Engineer: This site on a Ruminococcus thioredoxin family protein mixes an exposed tryptophan and other greasy side chains with charged groups and open backbone. An antibody Fv has to cover the former while leaving the latter hydrogen-bond partners.

The target is: MLLLPVIEIRGNSKEIFNNKDLYIVDFYASWCNPCKILLPTIEEVGRKENITIYKCNIDDNTELTKNFHIMSVPTLVFVKDGQEMKRLSGVHSKDEILTEYYSLRDSEL

The starting Fv is: VH: EVQLQQSGTVLARPGASVKMSCKASGYTFTNYAMHWVKQRPGQGLEWIGTISPKSGVTSYNQKFKGKAKLTAVTSASTAYMEVSSLTNEDSAVYYCTRGGYQGDNLFDYWGQGTSVTVSS VL: DVLMTQTPLSLPVSLGDQASISCRSSQSLSYENVNTGLEWYLQKPGQSPKLLIYKISNRYSGVPDRFSGSGSGTDFTLKISRVEAEDLGVYYCFQNLLTYTFGGGTKLEIK

This is the structural model for those sequences.
Amino acid sequence: MLLLPVIEIRGNSKEIFNNKDLYIVDFYASWCNPCKILLPTIEEVGRKENITIYKCNIDDNTELTKNFHIMSVPTLVFVKDGQEMKRLSGVHSKDEILTEYYSLRDSEL
Amino acid sequence: EVQLQQSGTVLARPGASVKMSCKASGYTFTNYAMHWVKQRPGQGLEWIGTISPKSGVTSYNQKFKGKAKLTAVTSASTAYMEVSSLTNEDSAVYYCTRGGYQGDNLFDYWGQGTSVTVSS
Amino acid sequence: DVLMTQTPLSLPVSLGDQASISCRSSQSLSYENVNTGLEWYLQKPGQSPKLLIYKISNRYSGVPDRFSGSGSGTDFTLKISRVEAEDLGVYYCFQNLLTYTFGGGTKLEIK
């Protein structure tokens, strides 16, 4: 079975809230070229570290986008047990993303 | 016949704010992002920021964060930009222009520009 | 920030001449997963800018075939094979890959 750790969200799906593990939501837009630059990093983080990353196009998921109060793109939101733990706005390196992910995973919360 | 109709010339005092409009017609307003571009007299073009009318999400040139605020009212097919804390450096023509979710080009249709003059 | 440097700043021509305008970016605009977003705009006197060329070499709808774009990496060129009076104005290159940056402009004028 192929494991696909980078998953596109469709239709304002709220299925991501059923995932109780720590995951990342990548809010992006098709008109956002910095988002395209970030994409290889997102794919590498998901694939190499087996980290679940949901991709959320803000124009196709307007309710989710509003619920998370997204004010700019790209924005990475770290979610655990359905709750936002942290967010990073703009383009970030693999090391920056992994530092935040493992810090949150290793916390007792 | 895509058209972007911008609001009229503004004369303002230093320290004030100005809010200008860009009314879209001839296309589905929520299918395209709206961009704003600054041009000072005798100078080139400078991108200010972008708003998605569909989601309301914005993206700004770092130089203009806190200076410009972009909003949109989808029922009126109108985008707005507010420029605050005006100085002489804000005297410029401000354009709205659309960029698409479709195709690979940006800025295929432009408004006529709004001239802002900040008098000392 | 990506700097876009255009040369020349002013280009006086006679009608019917070939014109060539150069644009150089401070960083490569080539990425594996992104189409090159190098564009050219013309702003005629008293008008808004108009899109001429996108993705380096593709003419926008209604743009005459005397306009052509070329280049790669950091070096890009707009050529006008036979200048007409309607071509006068300021030409801007533009990149949309690493934020959004315009070149400083090249004024095409009749001498």

Analyst: All structures and binding effects here are computed, not measured. Numbering runs sequentially along each chain, not by an antibody scheme.

Engineer: Would light-chain N33->T, N96->S and Y100->Q together bind less well than the start?

Analyst: Yes, the prediction is weaker binding. Light-chain T33 and S96 keep their predecessors' hydrogen bonds, but Q100 loses the tyrosine's bond to the backbone of target W31. That may be the cost, though no mutation is isolated.

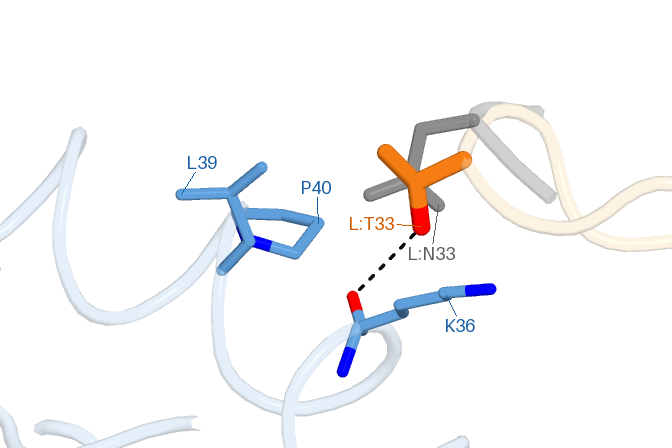
Light-chain N33->T near target K36, L39 and P40, with the old side chain gray, the new orange and target residues blue. These views use one predicted model apiece and draw its polar contacts as dashes; the description keeps to bonds found in a majority of the models.

Engineer: True or false: heavy-chain T58->V would favor binding.

Analyst: False; predicted binding is about the same, so the start stays. A hydrogen bond to target M71's backbone goes, as does heavy-chain V57's contact with target I70, and neither appears essential.

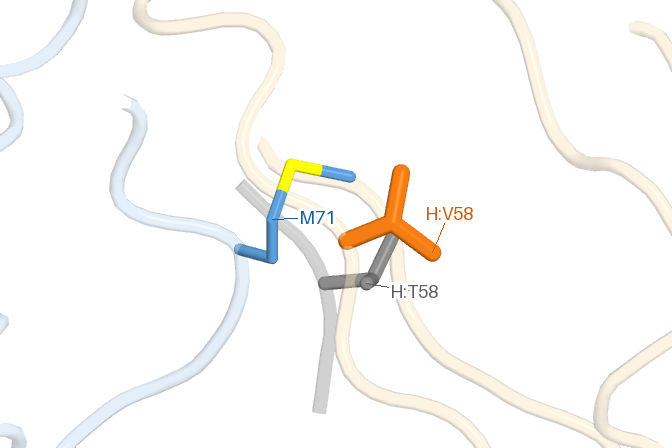
Heavy-chain T58->V beside target M71.

Engineer: Following heavy-chain V57->F and F107->E with light-chain Y31->L, how does binding compare?

Analyst: It is predicted to be far better, and all three carry forward. Valine touched target I58, I70 and S72; phenylalanine adds W31 and T65, plausibly filling a largely nonpolar patch. Light-chain L31 gains target V91, while heavy-chain E107 makes no lasting contact. The pose also shifts, so the credit is hard to divide.

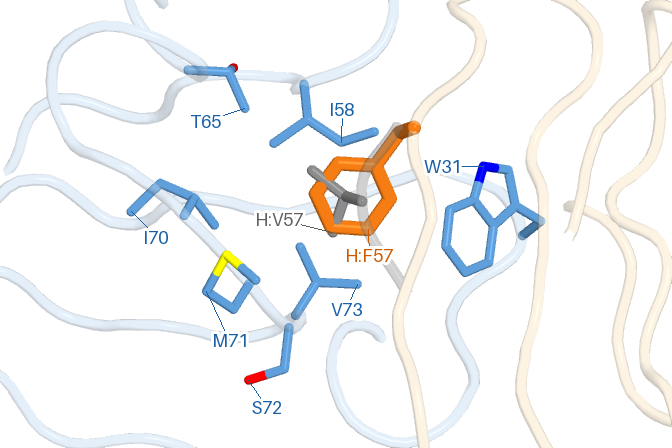
Heavy-chain V57->F among target W31, I58, T65, I70 and S72.

Engineer: Do heavy-chain F57->I and S59->L with light-chain L97->A hold the target more firmly than the best design so far?

Analyst: No, far less firmly in the prediction. Isoleucine keeps only target I58 and T65, heavy-chain L59 trades a hydrogen bond to target M71's backbone for nonpolar contact, and light-chain A97 just grazes target I37, where leucine rested. Any of these could contribute.

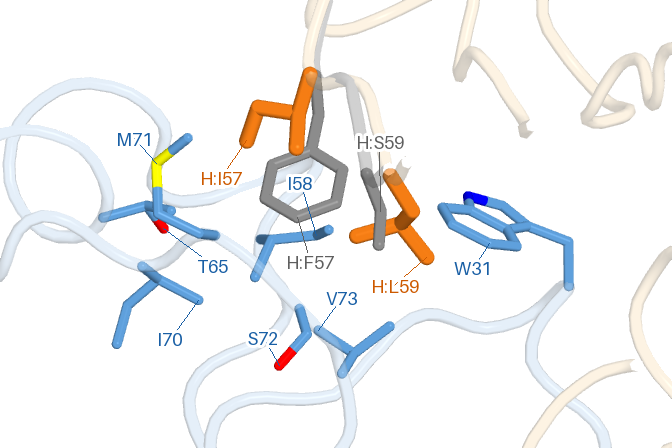
Heavy-chain F57->I and S59->L near target W31, I58, T65 and M71.

Engineer: Would heavy-chain F57->M and S59->L with light-chain N96->T disrupt binding?

Analyst: Yes, predicted binding is far worse, with no reliable placement on the target. The design removes the aromatic ring and the side chains that hydrogen-bond to target M71 and N33, but their effects cannot be separated.

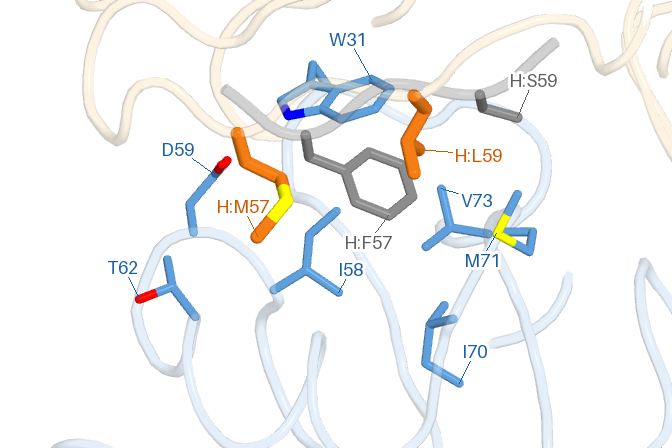
Heavy-chain F57->M and S59->L near target W31, I58, I70 and M71.

Engineer: Would light-chain N96->Q bind less well than the best design so far?

Analyst: No, it is predicted to bind better, and is kept. The longer amide still lies against target N33 but drops asparagine's hydrogen bonds to it, and heavy-chain G103 loses its bonds to target S30 and K36. The contacts don't explain the gain.

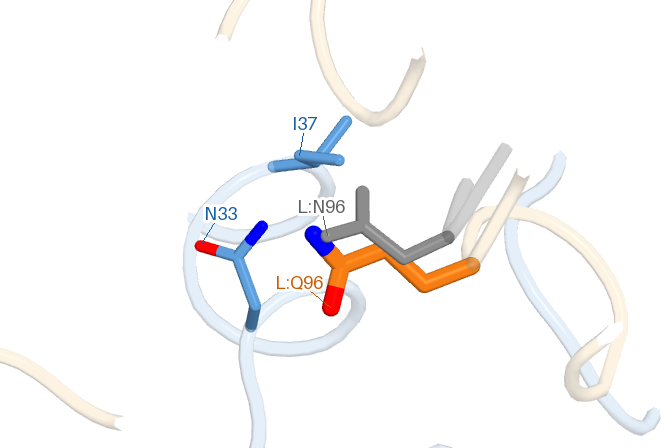
Light-chain N96->Q near target N33 and I37.

Engineer: True or false: heavy-chain S59->A would favor binding.

Analyst: False; it is predicted to weaken binding. Alanine lacks the hydroxyl that bonds to target M71's backbone and only brushes that area, suggesting the bond is useful.

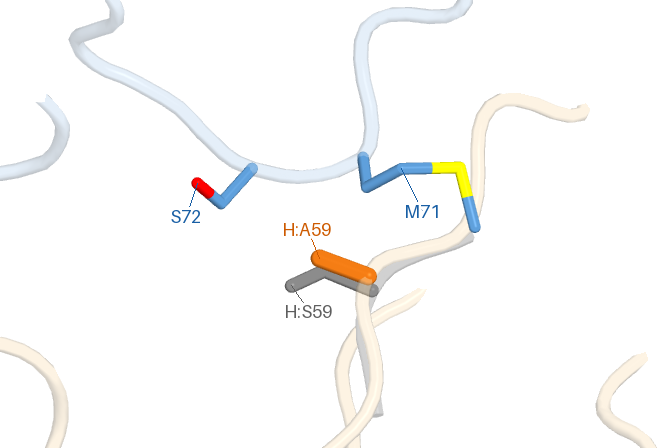
Heavy-chain S59->A near target M71 and S72.

Engineer: Following heavy-chain S52->D and S59->D with light-chain Y100->N, how does binding compare?

Analyst: It is computed to be far worse, with no trustworthy pose. Heavy-chain S52 bonded to target W31 and D59, and S59 to target M71's backbone. Carboxylates facing an aspartate or a backbone carbonyl would probably be repelled, though the tyrosine change may also matter.

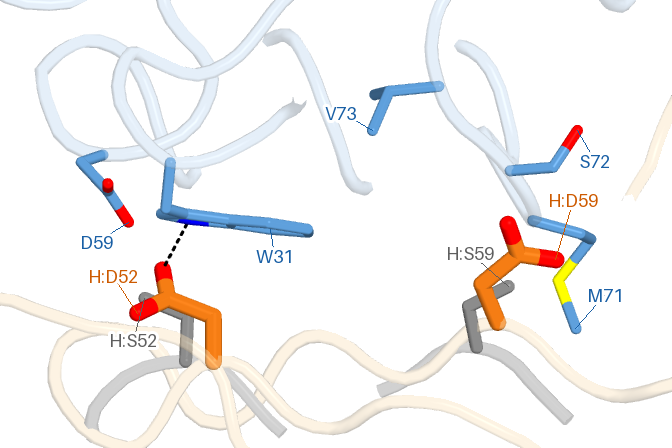
Heavy-chain S52->D and S59->D near target W31, D59 and M71.

Engineer: Do heavy-chain Y32->R, S55->Y and F57->L hold the target more firmly?

Analyst: No, far less firmly by prediction, and the placement is uncertain. Heavy-chain Y32 only skimmed target W31, but the design also replaces the small serine bonded to target D59 and the ring spanning the nonpolar patch.

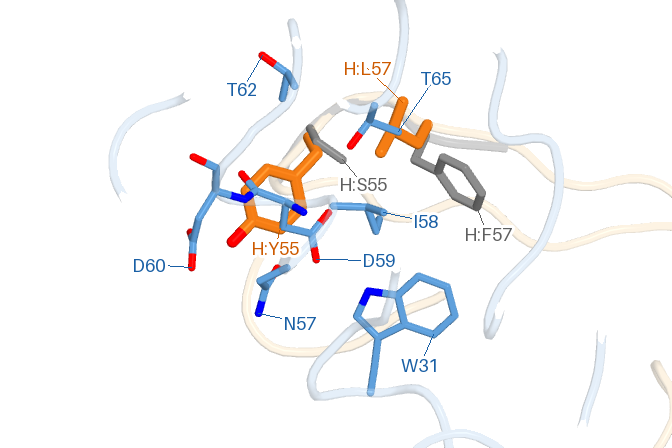
Heavy-chain F57->L and S55->Y, laid onto the earlier design's pose, near target W31, I58 and D59.

Engineer: Would heavy-chain S52->F disrupt binding?

Analyst: Yes, severely in the prediction. Phenylalanine touches target W31 and D59 but loses serine's hydrogen bonds to both. Its bulk may also displace neighbors: heavy-chain T50 leaves target W31, and heavy-chain K54 loses its salt bridge to target D60.

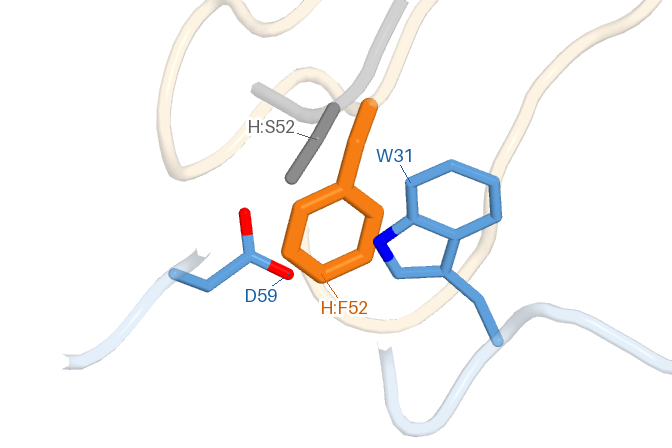
Heavy-chain S52->F beside target W31 and D59.

Engineer: Would light-chain T36->D bind less well than the best design so far?

Analyst: No, predicted binding is comparable, and the mutation is not kept. Aspartate sits more fully against target I37 than threonine did, but a charged group probably gains little from a hydrocarbon neighbor.

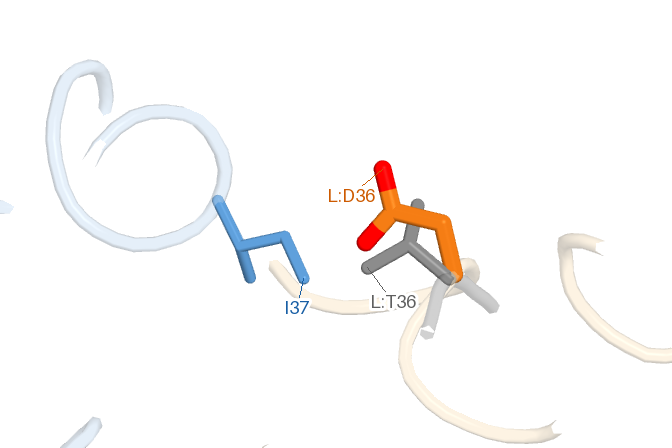
Light-chain T36->D beside target I37.

Engineer: True or false: heavy-chain F57->L alone would favor binding.

Analyst: False; predicted binding is far worse, without a dependable pose. Phenylalanine touched target W31, I58, T65, I70, M71 and S72. Leucine is also hydrophobic, so the ring's breadth and flat shape seem to matter, consistent with the designs carrying isoleucine or methionine.

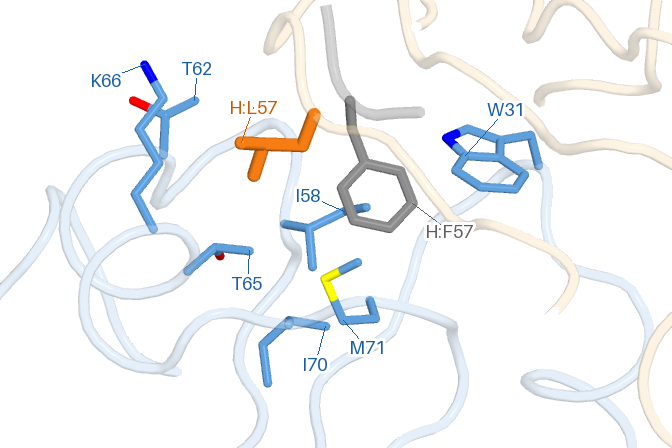
Heavy-chain F57->L among target W31, I58, T65, I70 and M71.

Engineer: Following heavy-chain S55->A, how does binding compare?

Analyst: It is predicted to be worse. Alanine still touches target D59 but cannot hydrogen-bond to it, presumably leaving the carboxylate less well satisfied.

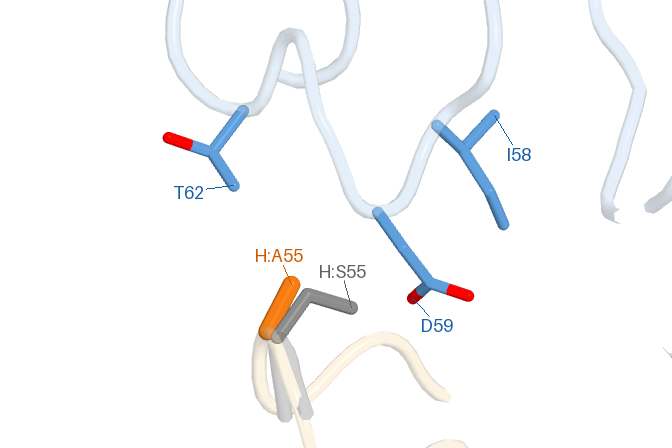
Heavy-chain S55->A near target I58, D59 and T62.

Engineer: Does light-chain Q96->S hold the target more firmly?

Analyst: No, less firmly in the prediction. Glutamine rested against target N33, whereas serine hardly reaches N33 or P34. Length may help here, which would also fit glutamine outdoing asparagine.

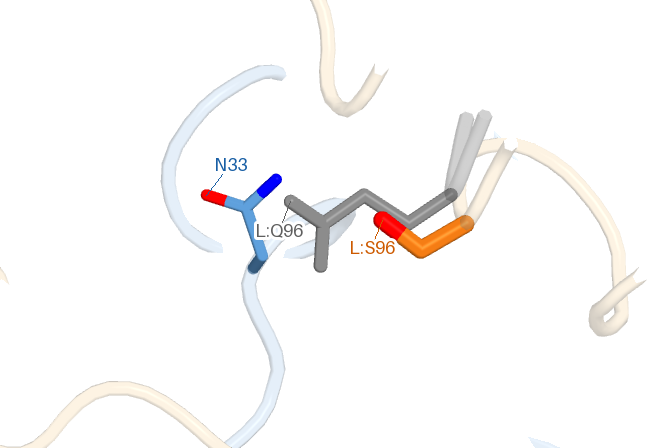
Light-chain Q96->S near target N33.

Engineer: Would heavy-chain S52->T disrupt binding?

Analyst: Yes, predicted binding is far worse, with no credible placement. Threonine retains a hydroxyl, so its extra methyl probably doesn't fit where serine bonds to target W31 and D59. Every larger residue tried here fares poorly.

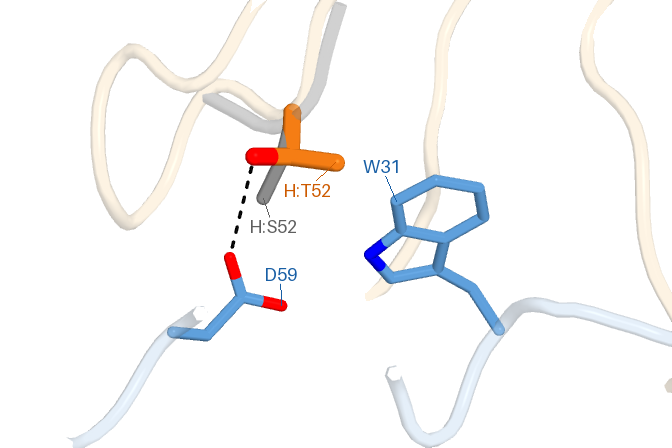
Heavy-chain S52->T beside target W31 and D59.

Engineer: Would light-chain V34->N bind less well than the best design so far?

Analyst: No, it is predicted to bind better, and carries forward. Neither residue makes a lasting target contact in these designs, but light-chain E32 gains a hydrogen bond to target T41. The effect may be indirect, through loop shape.

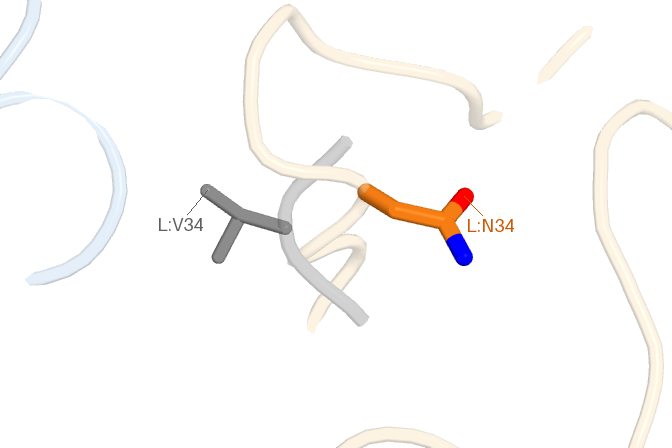
Light-chain V34->N, with no target residue close enough to be drawn.

Engineer: True or false: heavy-chain A33->Y would favor binding.

Analyst: False; predicted binding is far worse, and no pose is convincing. Alanine's methyl already meets target W31, likely leaving no room for a ring.

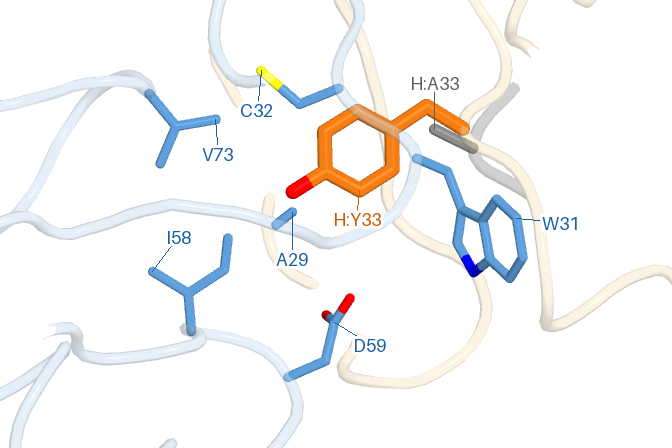
Heavy-chain A33->Y near target W31, C32, I58 and D59.

Engineer: Which design is best overall?

Analyst: The one combining heavy-chain V57->F and F107->E with light-chain Y31->L, V34->N and N96->Q. It is predicted to bind far better than the start, with a confidently modelled interface.

Its sequence is: VH: EVQLQQSGTVLARPGASVKMSCKASGYTFTNYAMHWVKQRPGQGLEWIGTISPKSGFTSYNQKFKGKAKLTAVTSASTAYMEVSSLTNEDSAVYYCTRGGYQGDNLEDYWGQGTSVTVSS VL: DVLMTQTPLSLPVSLGDQASISCRSSQSLSLENNNTGLEWYLQKPGQSPKLLIYKISNRYSGVPDRFSGSGSGTDFTLKISRVEAEDLGVYYCFQQLLTYTFGGGTKLEIK

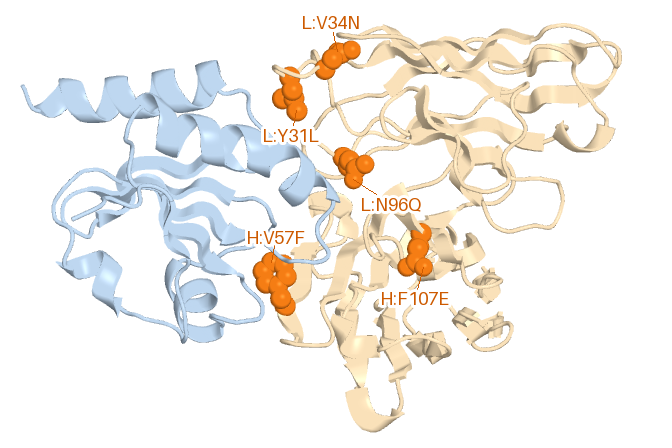
The final complex, with the target pale blue, the binder pale orange and side chains that differ from the start as orange spheres.

Engineer: What does this target want from a binder?

Analyst: The predictions favor small residues around target W31, namely heavy-chain A33 and S52, with phenylalanine at heavy-chain 57 covering the patch formed by target W31, I58, T65 and I70. They favor serine hydroxyls at heavy-chain 52 and 55 for target D59, where heavy-chain K54 also bridges to target D60, and at heavy-chain 59 for target M71's backbone.

On the light chain they favor glutamine at 96, near target N33 and I37, and asparagine at 34. Light-chain L31 and L97 against target V91 complete the modelled interface, though neither is tested alone.

They disfavor extra bulk at heavy-chain 33 or 52, even a methyl at 52, along with aliphatic replacements for the ring at 57, loss of the serine hydroxyls and, less certainly, acidic residues facing target D59.